Q: One glutamate on a target helix draws a threonine and two arginines from this nanobody. The target is a DUF2621 family protein from an Omnitrophica bacterium.

Target sequence: MTDPDRIPMKWEEETERKFNIVLEQIPALIRGVAETLVSKKAVRIVREDNRQLVEEKDMVAAFFSETPAGFRKDMIRSLEELGVDYKAYGFNAD

Starting nanobody: QVQLVESGGGLVQPGGSLRLSCAASGIILKGKTMGWYRQAPGKQRELVARSISSTDFKYADSVKGRFTISRDNDKSTVYLQMNSLKPEDTAVYYCNIRTLWPSYVGGGDSWGQGTQVTVSS

A model of the two together, with the target as the first chain:
């Protein structure tokens, strides 16, 4: 019965700050949906790994998983502007 | 159509101050990343200051503590307050506004024409 997504998940402070910065760049009309999709994916990744904290690698994986193809370049540019090394986590810009 | 027009440049003594303005038309500033770049003769264009969000800013090491980027979304204007100016700040200063999500709606990177800043005794 218990939904694992009901338990609040903590985020590393710097990771959460970067997440919110990217959200500000997303148009207000779709920002709420984008926040929900990416944050739920990041939390799911952490829980499947039996961890208790969302880190930069989890946020990056969630963005790469949930970002529609038409926004992929925009997502990558947002991460690059923040100095996020997504390649170190196994992702490509191509 | 997006147009960026810089103003506020000029000749100033070392230690002086200038405030650059970048008037934007055809674009809404909220949600955009924006910045000031400069190019001295014989050098590459370099970042001076960027506003990545309402709360995250980047400055070149050479201007930290002296320059401040700001924006007024209601006036569609980006500012650069330059204090304690030095001869090495002499350059053409360019305004940039970048649109992401998507990067091609409204034209991605938009650049102004530049405004000359000369710091000389």
């Amino acid at each position: 019965m218990t939904d694992p997504d009901r338990i609040p998940m903590k985020w590393e402070e710097e990771t959460e700050r970067k997440f919110n910065i990217v959200l500000e760049q997303i148009p207000a009309l779709i920002r709420g949906v984008a926040e929900t999709l990416v944050s739920k994916k990041a939390v799911r990744i952490v829980r499947e790994d039996n961890r208790q904290l969302v880190e930069e690698k989890d946020m990056v994986a969630a963005f790469f998983s949930e970002t529609p193809a038409g926004f992929r370049k925009d997502m990558i540019r947002s991460l690059e502007e923040l100095g996020v090394d997504y390649k170190a986590y196994g992702f490509n810009a191509d | 159509q997006v147009q960026l027009v810089e103003s506020g440049g000029g000749l100033v003594q070392p230690g002086g101050s200038l405030r650059l303005s970048c008037a934007a038309s055809g674009i809404i500033l909220k949600g955009k990343t924006m910045g000031w770049y400069r190019q001295a003769p014989g050098k590459q264009r370099e970042l001076v200051a960027r506003s990545i969000s309402s709360t995250d800013f980047k400055y070149a090491d050479s201007v930290k503590g002296r320059f401040t980027i700001s924006r007024d979304n209601d006036k569609s204007t980006v500012y650069l307050q330059m204090n304690s100016l030095k001869p090495e700040d002499t350059a053409v200063y360019y305004c940039n506004i970048r649109t992401l999500w998507p990067s091609y709606v409204g034209g991605g990177d938009s650049w102004g024409q530049g405004t000359q800043v000369t710091v000389s005794s």

How do they fit together?

A: All structures here are computer models, and every binding outcome is a prediction drawn from them. Numbering runs sequentially along each chain, with no antibody scheme. That glutamate is target E81, which hydrogen-bonds to binder T33 and forms salt bridges with binder R50 and R98. Binder CDR2 lies by target R17 and I21. In CDR3, W101 nestles among target V22, Q25, I26, T67, F71, D74 and M75 and hydrogen-bonds to S78. This design is the parent until a mutant betters it.

Q: Binder S103, in CDR3, hydrogen-bonds to target D74 through both backbone and side chain. Is S103K a predicted upgrade?

A: No, more of a sidegrade, so the parent stays. The lysine gives up D74, but hydrogen-bonds to the backbone of target G70 and rests on F71. Binder L100 gains contacts while T33 leaves target E81. The exchanges probably cancel.

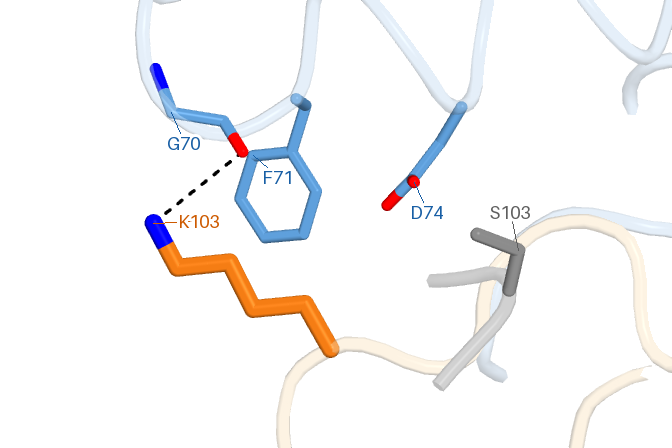
S103K near target G70, F71 and D74, with the old binder laid onto the new pose, the old side chain gray, the new one orange and target residues blue. Dashes in these pictures mark polar contacts in a single prediction; some don't hold up in repeat predictions, and the text doesn't count them.

Q: Binder S53, in CDR2, sits against target I21. What verdict would you give S53A?

A: Unfavourable; predicted binding goes down. The mutant has no reliable pose. Alanine ought to suit an isoleucine neighbour, so that contact doesn't explain the loss.

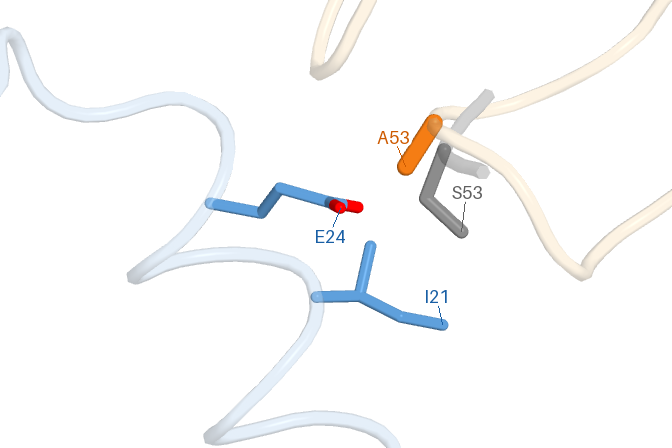
S53A with target I21 and E24.

Q: Binder R98, in CDR3, forms a salt bridge with target E81 but also leans on the like-charged R77. Does R98Q tend to improve or spoil modelled binding?

A: It tends to spoil it badly, leaving the pose uncertain. Glutamine would remove the repulsion and the salt bridge together, and the bridge apparently matters much more.

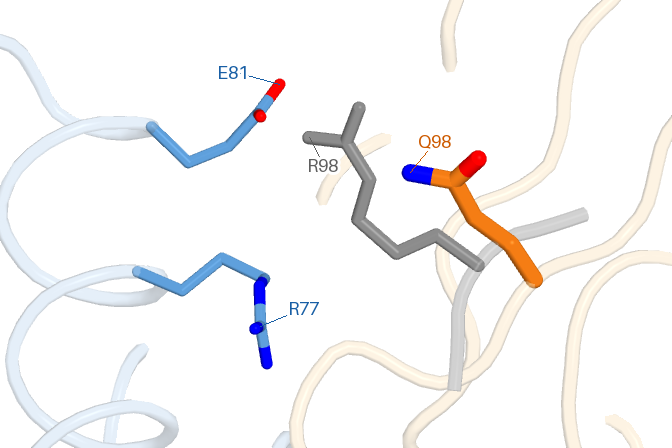
R98Q with target R77 and E81.

Q: Binder P102, in CDR3, rests on target F71. Is P102A an upgrade?

A: No, it is predicted to be about level, and isn't kept. Alanine only grazes target D74. Binder L100 and W101 pick up target Q25 and P27 respectively, while R98 and D109 lose target R77 and S103 loses its backbone bond to D74. The proline ring seems dispensable.

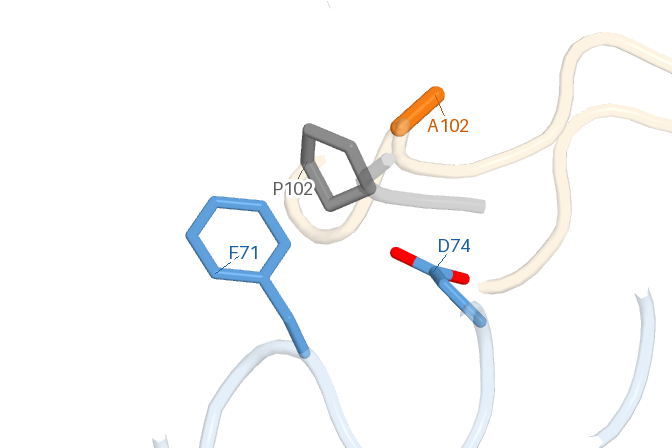
P102A with target F71 and D74.

Q: Binder G31, in CDR1, just brushes target E24 and Q25. Your verdict on G31P?

A: Strongly unfavourable; computed binding falls a long way, with no dependable pose. Proline restricts the backbone and adds bulk, and either could upset a loop built around glycine.

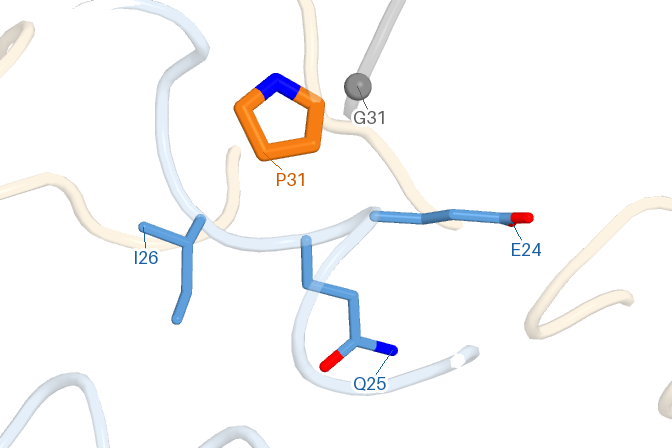
G31P with target E24, Q25 and I26.

Q: Does G31K, at that same glycine beside target E24, improve or spoil things?

A: It is predicted to spoil binding severely, again without a trustworthy pose. Lysine could in principle pair with E24, but there may be little room for a side chain here.

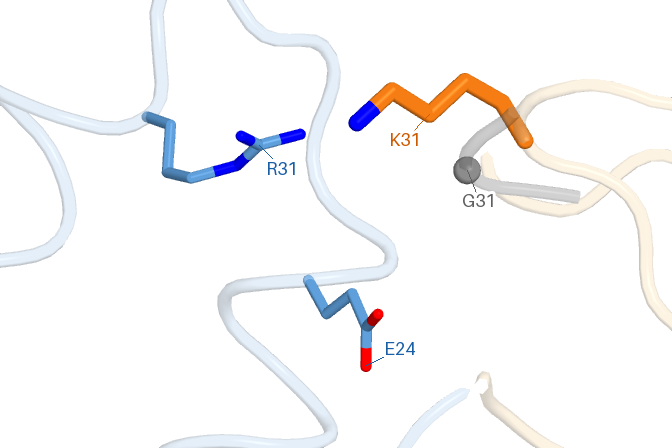
Binder edit G31K with the target's E24 and R31.

Q: Binder L100, in CDR3, lies against target R77. Is L100H an upgrade?

A: No, a large predicted downgrade. The model cannot place this mutant with confidence. A flat, polar ring may fit poorly where leucine meets the arginine's hydrocarbon stem.

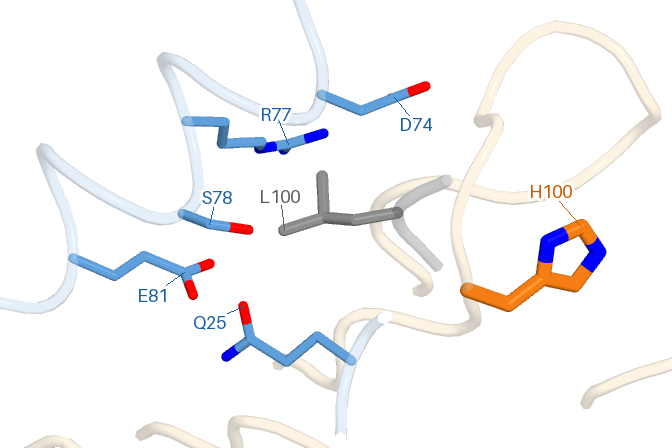
L100H with target Q25, D74, R77, S78 and E81.

Q: Binder I52, in CDR2, lightly touches target I21, Q25, E81 and L82. What is the verdict on I52V?

A: Unfavourable; modelled binding drops. Valine settles against E81 and L82, but binder R50 loses its salt bridge to E81, and R98 and D109 lose target R77. The shorter side chain may draw the binder into a position that costs those contacts.

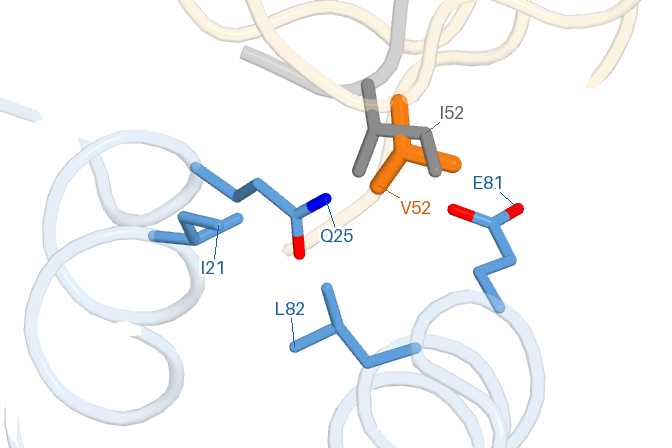
I52V with target I21, Q25, E81 and L82.

Q: Back at binder G31, skimming target E24 and Q25, does G31Q help or hurt?

A: It hurts predicted binding, though less than proline or lysine, and the pose is unresolved. With rigid, charged and neutral replacements all losing, the position probably needs glycine's smallness or backbone freedom.

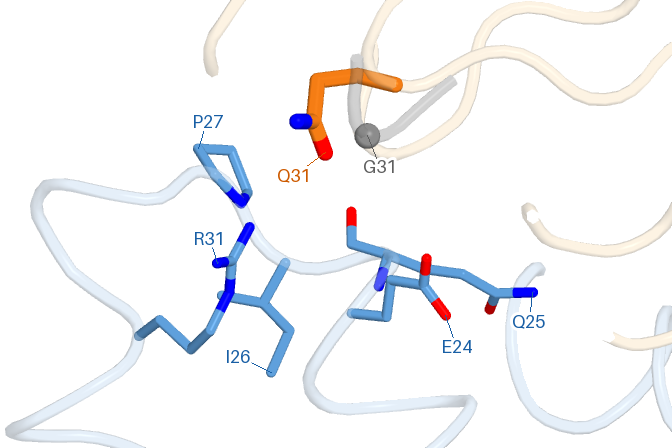
Binder edit G31Q with the target's E24, Q25, I26, P27 and R31.

Q: Binder D56, in CDR2, makes a salt bridge with target R17 and contacts I21. Is D56G an upgrade?

A: No, a predicted downgrade, with no convincing pose. Glycine presumably surrenders both contacts and offers nothing in exchange.

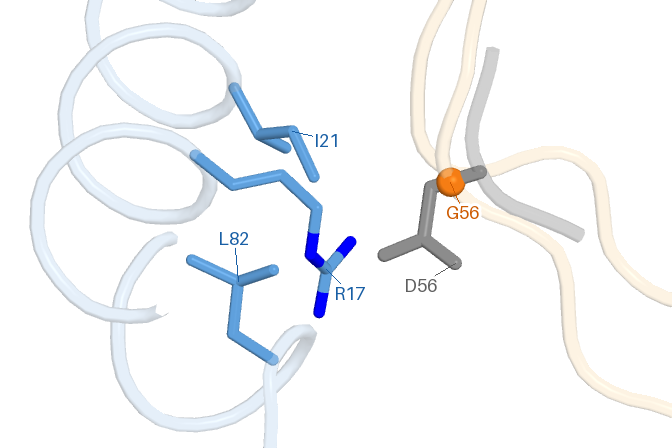
D56G with target R17, I21 and L82.

Q: And your verdict on D56F, replacing the same partner of target R17 and I21?

A: Favourable; predicted binding goes up, and this mutant becomes the parent. Phenylalanine spans target I21 and L82, and the backbone of binder T55 now hydrogen-bonds to R17. Covering that hydrophobic patch seems to outweigh losing both the aspartate's salt bridge and the one from binder D109 to target R77.

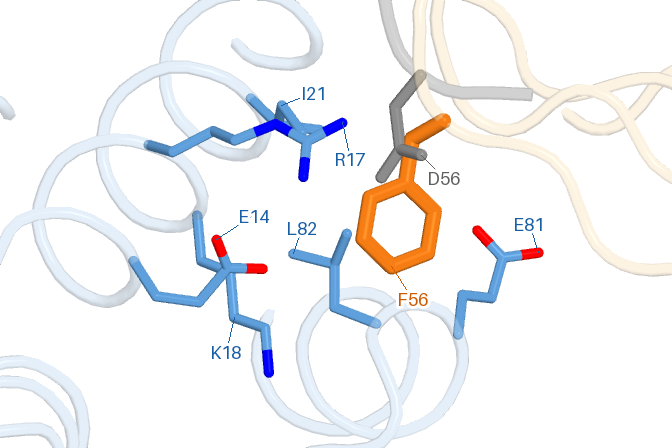
D56F with target E14, R17, K18, I21, E81 and L82.

Q: In this parent, binder L100 touches target R77 and S78. Does L100V improve or spoil binding?

A: It spoils it heavily in the prediction, and no pose is reliable. Valine is shorter and branches nearer the backbone, which may not suit the loop as it sits in this parent.

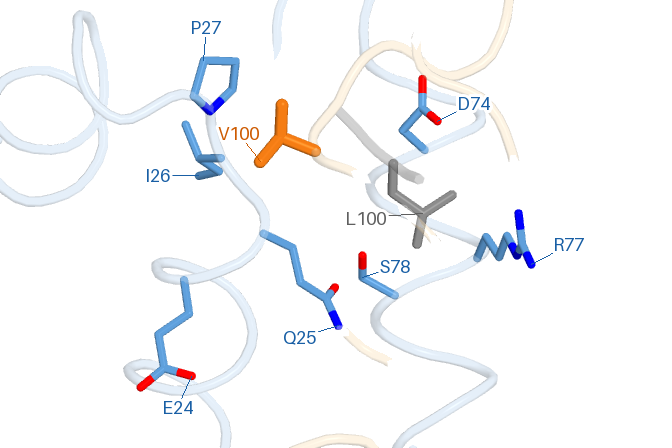
L100V with target E24, Q25, I26, P27, D74, R77 and S78.

Q: Binder S103 still holds target D74 by backbone and side chain. Is S103A an upgrade?

A: No, a computed downgrade. Alanine keeps the backbone bond and meets target F71, but binder P102 loses F71 and T33 loses its hydrogen bond to E81. Serine and lysine each offer a side-chain hydrogen bond, which may be what alanine is missing.

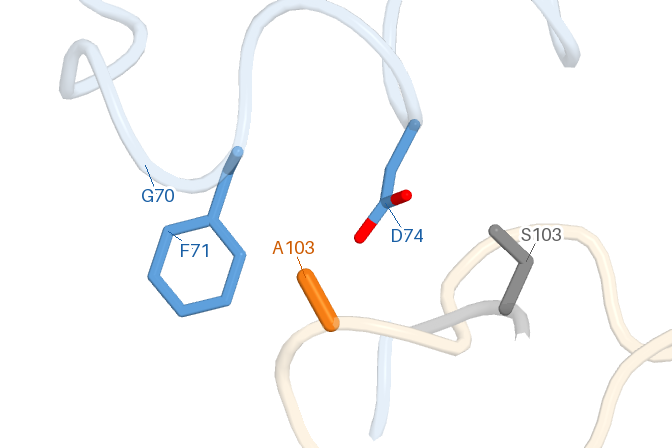
S103A with target G70, F71 and D74, the old binder laid onto the new pose.

Q: Binder F56 covers target I21 and L82. What verdict does F56L get?

A: Unfavourable; expected binding declines. Leucine keeps I21 but misses L82, and binder I52 loses L82 too. Being hydrophobic seems insufficient without the ring's reach.

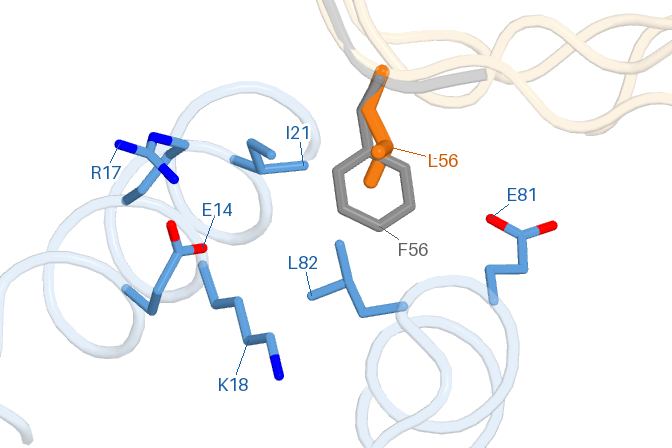
F56L with target E14, R17, K18, I21, E81 and L82.

Q: Binder P102 still sits on target F71. Does P102H tend to improve or spoil binding?

A: It is predicted to improve it, making D56F+P102H the parent. Histidine lies along target R77 and hydrogen-bonds to it, while binder Y104 takes over F71, though T33 loses its hydrogen bond to target E81. Since alanine changed little, the gain probably comes from what histidine adds rather than from removing proline.

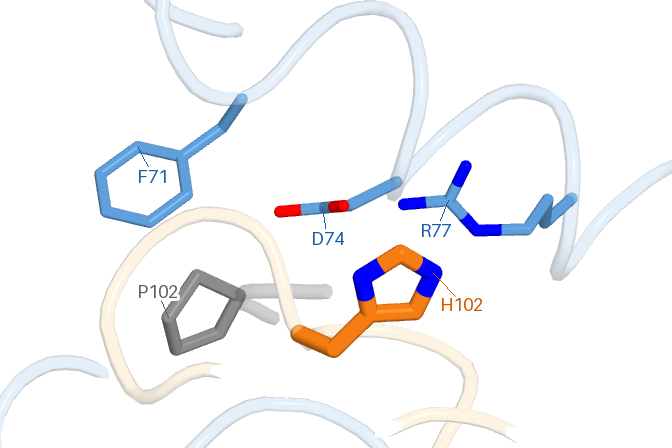
P102H with target F71, D74 and R77.

Q: Binder L100 now contacts target Q25, R77 and E81, with a backbone hydrogen bond to R77. Is L100V an upgrade here?

A: Yes, a predicted upgrade, and it is kept. Valine retains Q25 and both R77 contacts, and trades E81 for S78. Binder T33 returns to E81, hydrogen bond included, perhaps because valine leaves it room. The same edit lost heavily before P102H, so histidine plausibly seats the loop in a way that suits the shorter side chain.

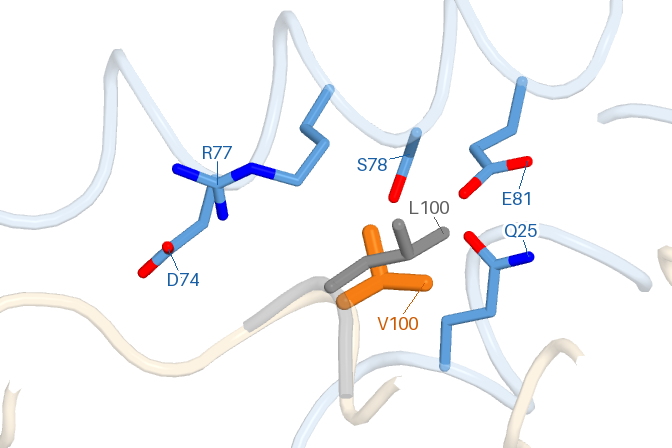
L100V with target Q25, D74, R77, S78 and E81.

Q: Which design comes out best overall?

A: D56F+L100V+P102H, which has a confidently modelled interface and is predicted to bind far better than the start.

Its sequence: QVQLVESGGGLVQPGGSLRLSCAASGIILKGKTMGWYRQAPGKQRELVARSISSTFFKYADSVKGRFTISRDNDKSTVYLQMNSLKPEDTAVYYCNIRTVWHSYVGGGDSWGQGTQVTVSS

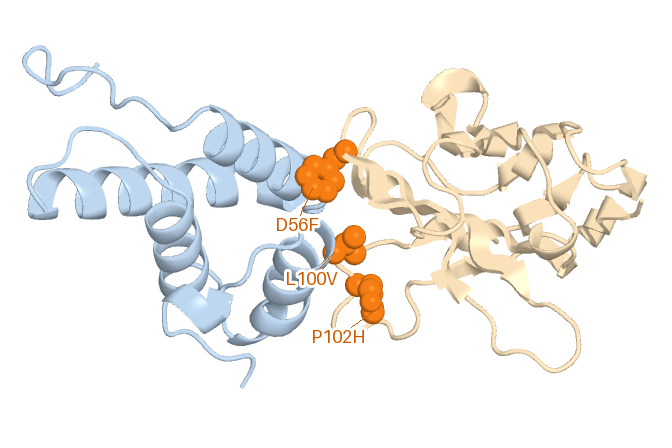
The whole final complex, with the target pale blue, the binder pale orange and side chains that differ from the start as orange spheres.

Q: What does this target want from a binder?

A: The predictions favor polar partners around target E81: binder R98 especially, with R50 and T33 alongside and K58 bonding to its backbone. Target I21 and L82 favor broad hydrophobic cover, from an aromatic ring at binder 56 supported by I52.

In CDR3, binder W101 sits among target Q25, I26, P27, F71, D74 and M75 and bonds to S78, although no mutant tests it. The models favor histidine at binder 102 to engage target R77, and a side-chain hydrogen-bond donor at 103 near target D74 and G70. Binder 100 does best with an aliphatic side chain, with valine favored only once H102 is present.

They argue against replacing binder G31, neutralizing R98, putting histidine at 100, or trimming I52, S53, F56 or S103. They also favor judging each edit in its own parent, since a nearby change can reverse its predicted effect.